Designing an antibody Fv against a bacterial helix-turn-helix domain-containing protein

Target sequence: MDVVHLNQKQLAARWCISEATLERWRSAGIGPKFLKLCGRVLYRQADIEAYEESCLATSTKTVAAQTSAG

Starting Fv, with the heavy and light chains each numbered sequentially: VH: EVQLQQSGPGLVKPSQTLSLTCAISGDSISRIGIIWNWIRQSPSRGLEWLGRTYFKFSMQNDYAVSVKSRITINPDTSKNQFSLQLNSVTPEDTAVYYCARLNAGDDGDYEIPGIDVWGQGTMVTVSS VL: QAVVTQPASVSGSPGQSITISCTGTSSDDGYMNYVSWYQQHPGKAPKLIIYEVSKRASGISYRFSGSKSGNTASLTISGLQAEDEANYYCSSDGKTISFGGGTKVTVL

The predicted pose of the binder on its target:
């Protein structure tokens, strides 16, 4: 089975965001890790999933304050 | 309408800590795709980017190499604000300090990519 | 160290066109793909006028245009007016933001 890498268009479709947003995120260094191969940008499935994990929310109220581990 | 309101003292003695706060209204400090910056401006150095904070799993910080040993940015999501601390200041740190929003997300009617919102600026003088 | 360079000053007469250059010192592919331009009048915060090389910010006059050739971005102000007299800064936007040294525009 081949390792699936997504290109920019495929990742934009997956996340329902514009390709321009992915380009801005790469320029700003704030999105998922990516590969530059022969002038092409690819995203490894593991890096996509790591980014999705970083964006998980458990409540609509955003609280960044740390609490004691329960 | 997004507004950035700065507060903090305008006079700091050499070797002390410069401390400023930027309060955000009309947006959330933890909004994905938005980057919150501190930038300063002096006649000798022009505009100089100092660092940023943004949300990715938790708040993340990045600092300019020139100040990395002395700078701390403290985001506070519960108060929707972020502060700047610059330690061991010298007269070379005298500048107008700005907080600024950088939009890395999509174009919209009320926001555009790039640094689209600036705080009012705080003149900080480092002098004995 | 500035990563982008600008001329210190440019002047023109009312109605003329002027151009301000912004040259990147890095040859990395895409370094000058995310160039912004800011206008700053004395005592005020900078105001974004152009983003992503050539796109005008909301409410910015069509007299302002941006372009790029190679490693040099350019801001052109056509139909120069007295109110255009200000300092103009370019930036190369990435993980960090690298500002040019600024260009003072004088309307003669």
């Amino acid at each position: 089975m081949d390792v699936v890498h997504l290109n920019q268009k495929q990742l934009a479709a997956r996340w329902c965001i514009s390709e321009a947003t992915l380009e801005r995120w790469r320029s700003a260094g704030i999105g998922p890790k990516f590969l530059k191969l022969c002038g092409r940008v690819l995203y490894r499935q593991a890096d996509i999933e790591a980014y999705e994990e970083s964006c998980l929310a458990t409540s609509t109220k955003t609280v960044a304050a740390q609490t004691s581990a329960g | 309408e997004v507004q950035l309101q700065q507060s903090g003292p305008g006079l700091v003695k050499p070797s002390q800590t410069l401390s400023l706060t930027c309060a955000i209204s009309g947006d959330s400090i933890s909004r994905i795709g938005i980057i919150w910056n501190w930038i300063r401006q002096s006649p000798s150095r022009g505009l100089e980017w100092l660092g940023r904070t943004y949300f990715k799993f938790s708040m993340q910080n990045d600092y300019a190499v020139s100040v990395k040993s002395r700078i701390t940015i403290n985001p506070d999501t519960s108060k929707n604000q972020f502060s700047l601390q610059l330690n061991s200041v010298t007269p070379e740190d005298t500048a107008v300090y700005y907080c600024a929003r950088l939009n890395a997300g999509d174009d919209g009617d009320y926001e555009i990519p790039g640094i689209d919102v600036w705080g009012q600026g705080t003149m900080v003088t480092v002098s004995s | 160290q500035a990563v982008v360079t600008q001329p210190a000053s440019v002047s023109g007469s009312p109605g003329q066109s002027i151009t301000i250059s912004c040259t990147g010192t890095s040859s990395d592919d895409g370094y000058m793909n995310y160039v912004s331009w800011y206008q700053q009048h004395p005592g005020k915060a900078p105001k974004l006028i152009i983003y992503e090389v050539s796109k005008r910010a909301s409410g910015i006059s069509y007299r302002f245009s941006g372009s790029k050739s190679g490693n040099t971005a350019s801001l052109t102000i056509s139909g120069l007016q007295a109110e255009d007299e200000a300092n103009y800064y370019c930036s190369s936007d990435g993980k960090t933001i690298s500002f040019g040294g600024g260009t003072k525009v004088t309307v003669l």

Every structure and every effect on binding described here is predicted by computation, not measured.

Mutant 1. With heavy K56→R, predicted affinity rises sharply over the starting design. This CDR-H2 lysine hydrogen-bonds to the backbone of target G31 and rests against target Y51. Arginine keeps the G31 bond, also bonds to the backbone of target G29, and lies along target I30, while heavy F57 takes up the Y51 contact. Its broad guanidinium group probably suits a loop with exposed backbone carbonyls. This becomes the current lead.

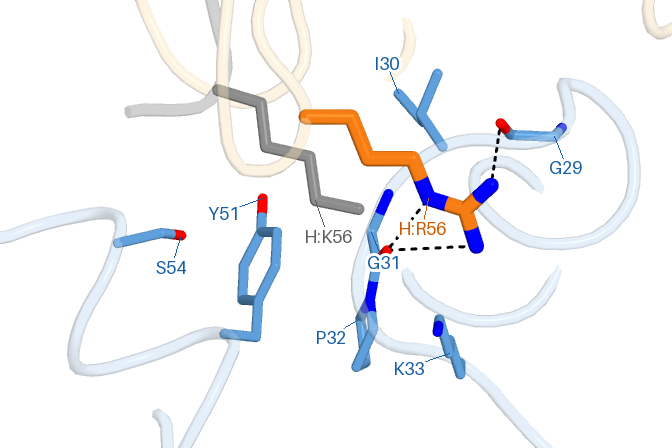
Heavy K56→R beside target G29, I30, G31 and Y51, with the old side chain gray, the new one orange and target residues blue. The close-ups each come from a single predicted structure, whose polar contacts are dashed; a bond that most other predictions lack is treated as absent in the text.

Mutant 2. Heavy A104→E is predicted to bind more weakly than the current lead. In CDR-H3, the alanine's backbone hydrogen-bonds to target R24 and W25. Glutamate preserves that, adds a salt bridge to R24 and touches target I30, but heavy I32 loses its contact with W25. Placing a carboxylate beside hydrophobic I30 may cost more than the salt bridge returns. Alanine stays.

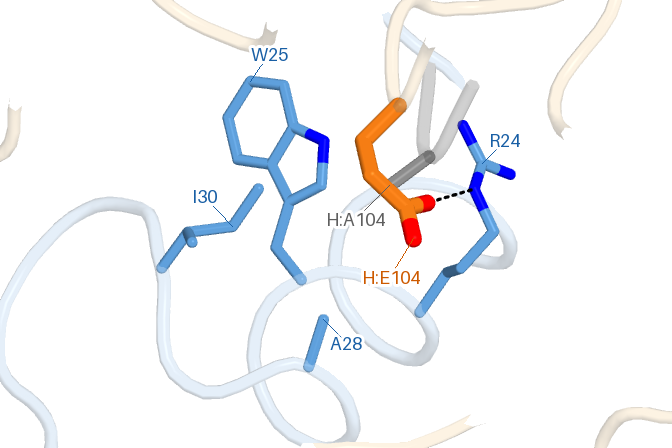
Heavy A104→E with target R24, W25, A28 and I30.

Mutant 3. Predicted affinity falls with light Y34→F. The CDR-L1 tyrosine lies against target R24 and S27, and phenylalanine covers both plus target E23. Elsewhere, heavy D106 loses its hydrogen bonds to target S18. The local contacts don't explain why removing the hydroxyl hurts, and the change is dropped.

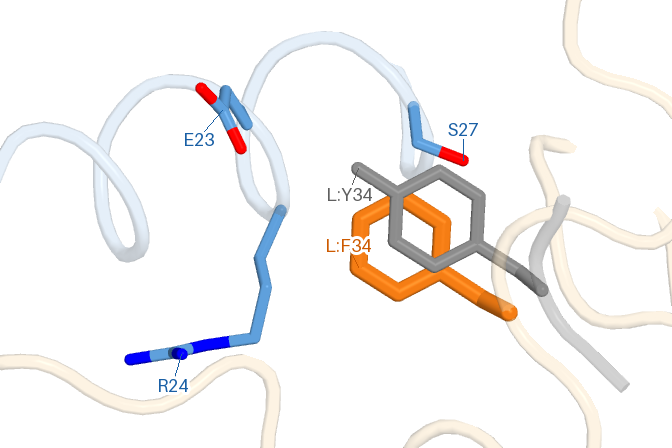
Light Y34→F with target E23, R24 and S27.

Mutant 4. Heavy I32→R + heavy G33→D lowers predicted affinity. In CDR-H1, I32 sits against target W25 and C55. Arginine keeps C55 and reaches target Y51 and the S54 backbone, but leaves W25. Position 33 only grazes target W25 and I30 with either residue. Two charges may be unwelcome by this hydrophobic patch, though their effects can't be separated. Neither is kept.

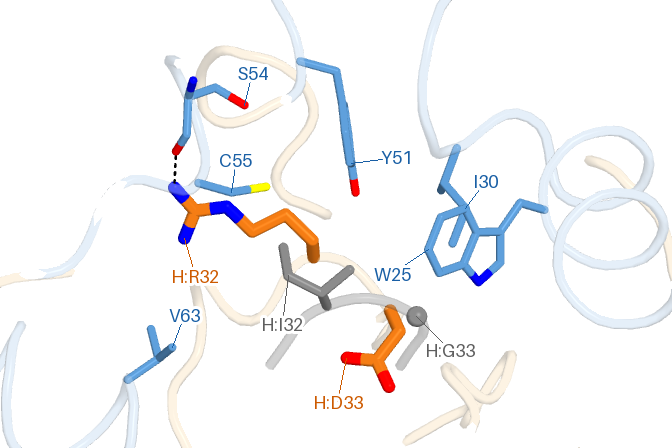
Heavy I32→R + G33→D with target W25, I30, Y51, S54 and C55.

Mutant 5. Heavy F57→R is predicted to bind far more weakly. The CDR-H2 phenylalanine nestles among target K33, A50, Y51 and S54. With arginine, the predicted arrangement is too uncertain to read contacts from. Losing the ring and bringing a positive charge near K33 are plausible causes, and the current lead stands.

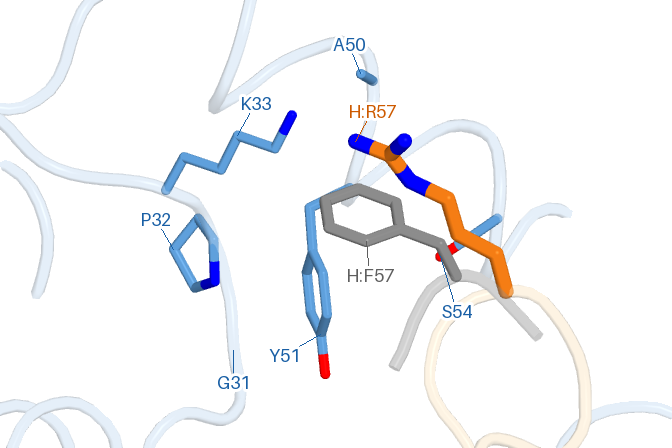
Heavy F57→R with target K33, A50, Y51 and S54.

Mutant 6. For heavy A104→L + heavy G105→W + heavy D106→S, predicted affinity rises. Positions 104 and 105 previously hydrogen-bond through their backbones. Now leucine contacts target R24, A28 and I30 while retaining the backbone bond to target W25, and tryptophan lies against target T21 and W25. Serine gives up the aspartate's side-chain bonds to target S18 and T21, but bonds to both through its backbone and touches target A20. Burying more nonpolar surface likely helps, although no single change can take the credit. All three enter the current lead.

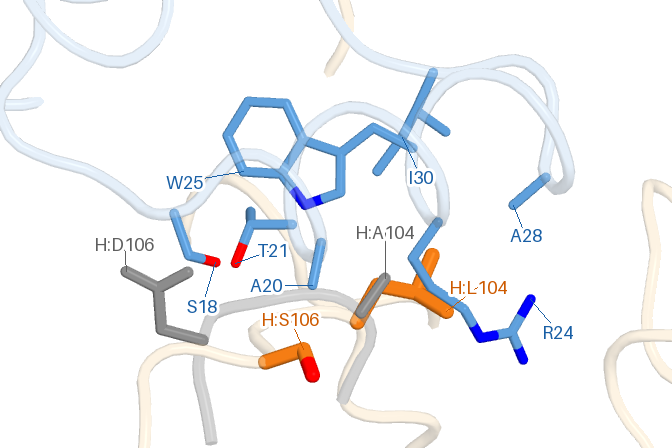
Heavy A104→L and D106→S with target S18, A20, T21, R24, W25, A28 and I30.

Mutant 7. Heavy F57→Y + light D93→E is predicted to bind more tightly. In the current lead, F57 contacts target A50 and Y51. Tyrosine keeps these, extends to target P32 and K33, and hydrogen-bonds to the backbones of target K33 and D47. In CDR-L3, the aspartate's salt bridge to target R24 gives way to a bond from the glutamate's backbone. A hydroxyl anchoring the ring is an appealing explanation, but the changes are only tested together. Both are carried forward as the current lead.

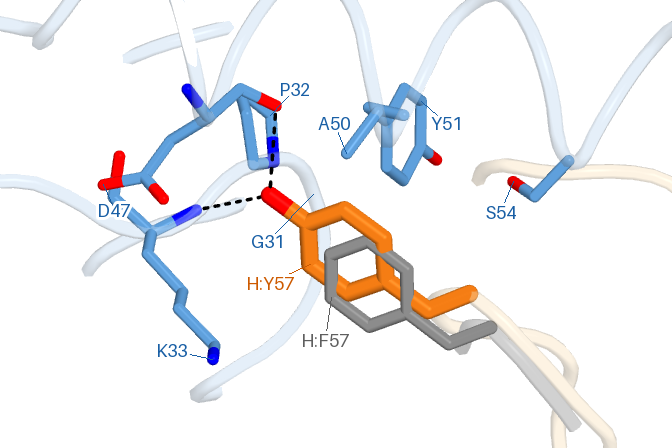
Heavy F57→Y with target P32, K33, D47, A50 and Y51.

Mutant 8. Heavy R56→E makes predicted affinity fall steeply. Glutamate still touches target I30, bonds to the backbone of target G31 and reaches target Y51, but the arginine's bond to target G29 disappears. Heavy I35 also loses target I30. A carboxylate cannot donate hydrogen bonds to carbonyls, which fits this loop preferring a positive donor. Arginine remains.

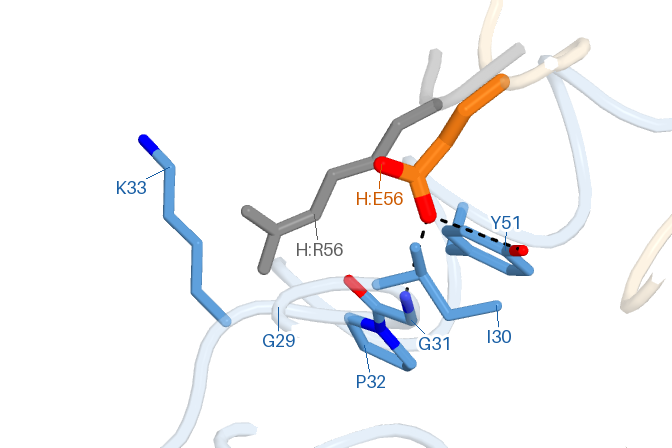
Heavy R56→E with target G29, I30, G31 and Y51.

Mutant 9. Light E93→Y + light K95→L leaves predicted affinity about the same. E93's backbone bond to target R24 and K95's contacts with target A28 and G29 dwindle to glancing touches. Meanwhile R24 gains heavy S106, heavy P113 and light E52 as partners, perhaps making up the difference. The current lead is unchanged.

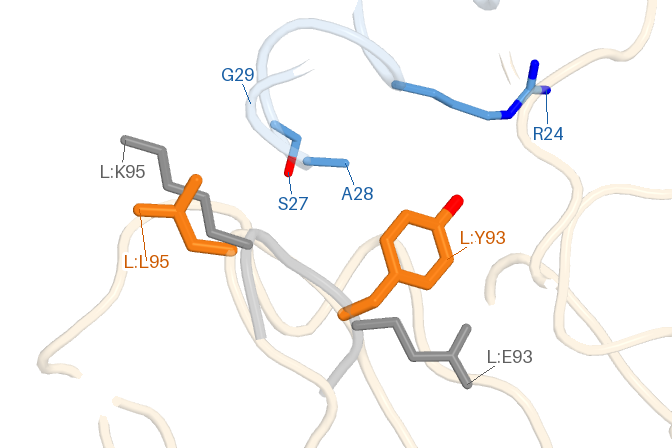
Light E93→Y + K95→L with target R24, S27, A28 and G29.

Mutant 10. Light Y34→W + light G94→N is predicted to bind about as tightly as the current lead. Tryptophan retains the tyrosine's contacts with target R24 and S27, adds target E23 and hydrogen-bonds to S27. Asparagine, like glycine, only skims target S27 and A28. A larger polar aromatic seems tolerated in this pairing, but neither change is adopted.

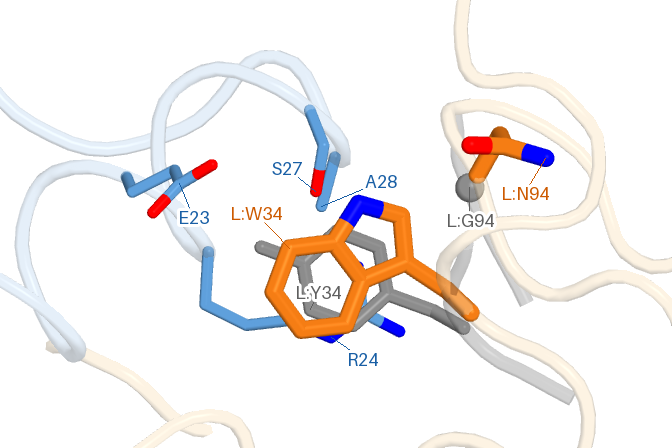
Light Y34→W + G94→N with target E23, R24, S27 and A28.

Mutant 11. A large fall in predicted affinity follows heavy Y57→P. Proline touches target Y51 and S54, abandoning the tyrosine's contacts with target P32, K33 and A50 and its bonds to the target backbone. It is probably too short for the site and may also distort CDR-H2. Tyrosine stays.

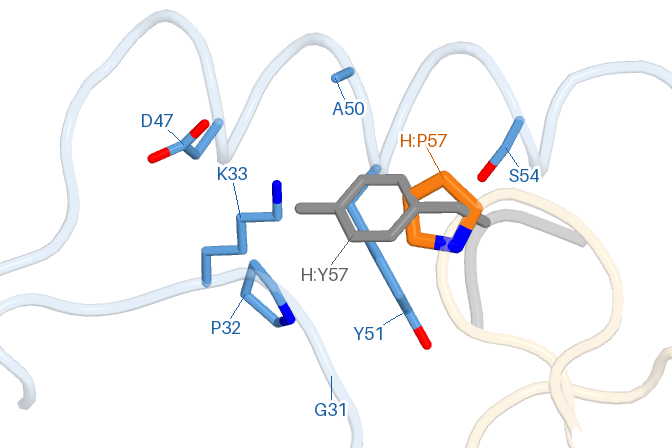
Heavy Y57→P with target P32, K33, D47, A50, Y51 and S54.

Mutant 12. With heavy Y57→L, the Fv is predicted to bind more weakly. Leucine likewise reaches only target Y51 and S54, and cannot replace the bonds to the target K33 and D47 backbones. The drop is smaller than with proline, suggesting that hydrophobic bulk does part of the job. The change is set aside.

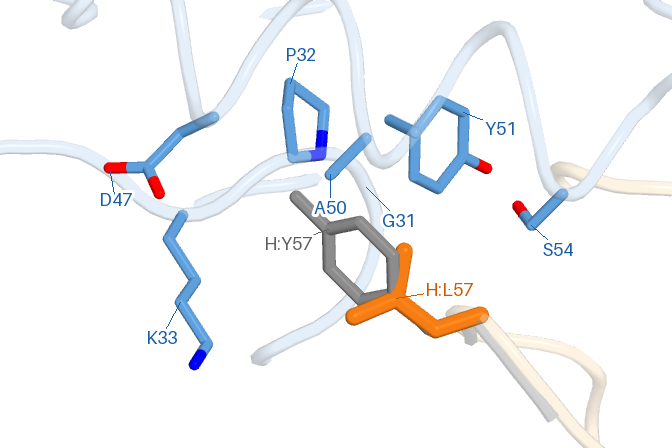
Heavy Y57→L with target K33, D47, A50, Y51 and S54.

Mutant 13. Heavy Y57→S + heavy D107→Y sends predicted affinity sharply down. Serine loses the tyrosine's whole network and just brushes target S54. In CDR-H3, position 107 hardly meets target S18 before or after. Given the other results at 57, the missing ring is the likelier cause, though it isn't isolated here. Both changes are discarded.

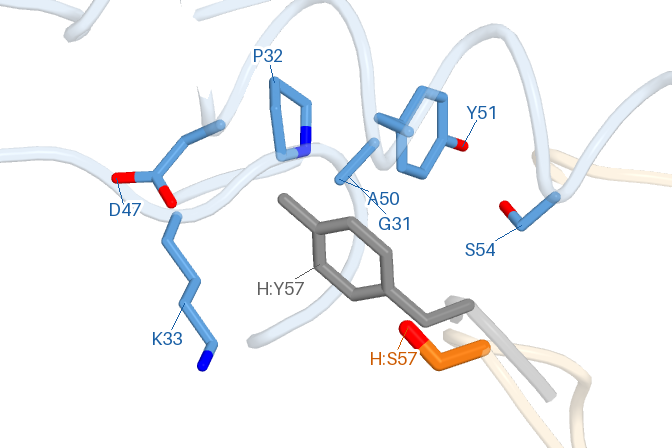
Heavy Y57→S with target P32, K33, D47, A50, Y51 and S54.

Mutant 14. Heavy I32→M + heavy R52→I + light Y34→E is predicted to bind much more weakly. Methionine keeps target W25 and Y51 but loses target C55. Isoleucine at 52 forfeits the arginine's bond to the target A28 backbone and finds no stable partner. Glutamate trades the ring's contacts with target R24 and S27 for a salt bridge to R24. The Fv also shifts on the target, so blame is hard to assign. The current lead holds.

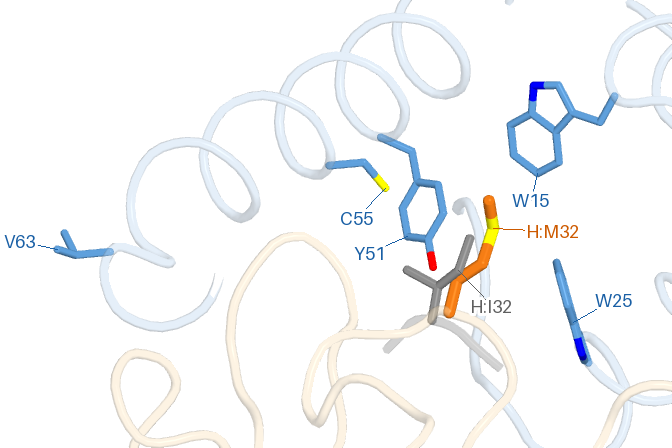
Heavy I32→M with target W25, Y51 and C55.

Mutant 15. Predicted affinity falls for heavy I32→L + heavy Y57→I. Leucine keeps target Y51 and C55 but exchanges target W25 for Q66. Isoleucine at 57 touches only target Y51 and S54, as leucine does in mutant 12, so losing the tyrosine could be explanation enough. New contacts with the target's C-terminal tail don't offset the loss, and neither change is kept.

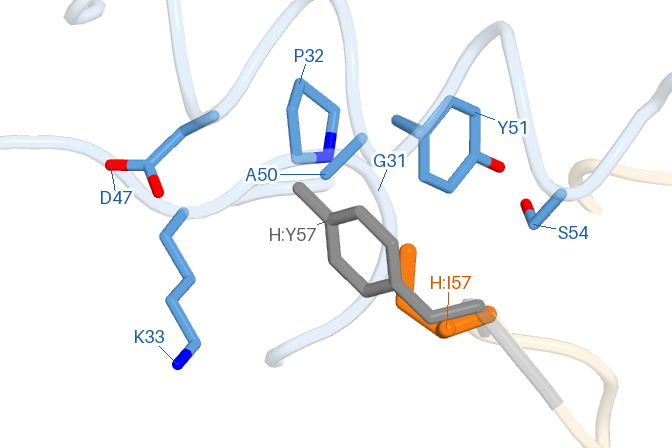
Heavy Y57→I with target P32, K33, D47, A50, Y51 and S54.

The best design overall is mutant 7, combining heavy K56→R + F57→Y + A104→L + G105→W + D106→S with light D93→E. It is predicted to bind far more tightly than the start, and its interface is modelled with confidence.

Final Fv: VH: EVQLQQSGPGLVKPSQTLSLTCAISGDSISRIGIIWNWIRQSPSRGLEWLGRTYFRYSMQNDYAVSVKSRITINPDTSKNQFSLQLNSVTPEDTAVYYCARLNLWSDGDYEIPGIDVWGQGTMVTVSS VL: QAVVTQPASVSGSPGQSITISCTGTSSDDGYMNYVSWYQQHPGKAPKLIIYEVSKRASGISYRFSGSKSGNTASLTISGLQAEDEANYYCSSEGKTISFGGGTKVTVL

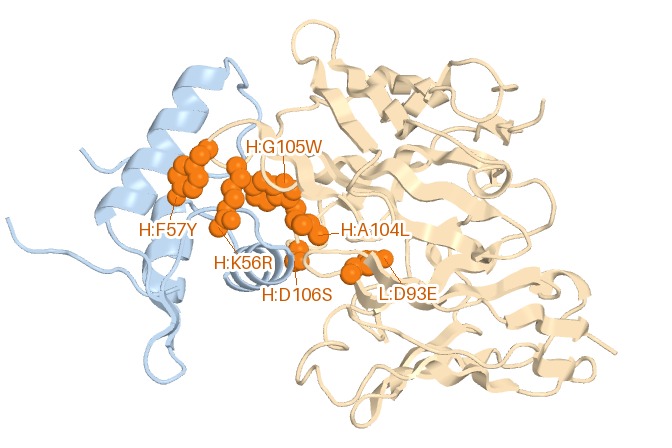
The final complex, with the target pale blue, the Fv pale orange and side chains that differ from the start as orange spheres.

For this target, the predictions most clearly favor arginine at heavy 56, bonding to the backbone of the target's G29–G31 loop, and tyrosine at heavy 57, reaching across target P32, K33, A50 and Y51. In CDR-H3 they favor heavy L104, W105 and S106 as a set, covering the target from I17 to W25 and out to I30.

Around that core, the preferred design retains isoleucine at heavy 32 against target W25, Y51 and C55, heavy I35 and Y54 against target I30, and arginine at heavy 52 for the target A28 backbone. Light 34 appears to suit a polar aromatic over target R24 and S27, while light 93 to 95 look more forgiving.

The predictions argue against an acid at heavy 56 or 104 and against a small, aliphatic or positively charged residue at heavy 57. They also give little reason to chase salt bridges to target R24, since gaining one never coincides with better predicted binding here.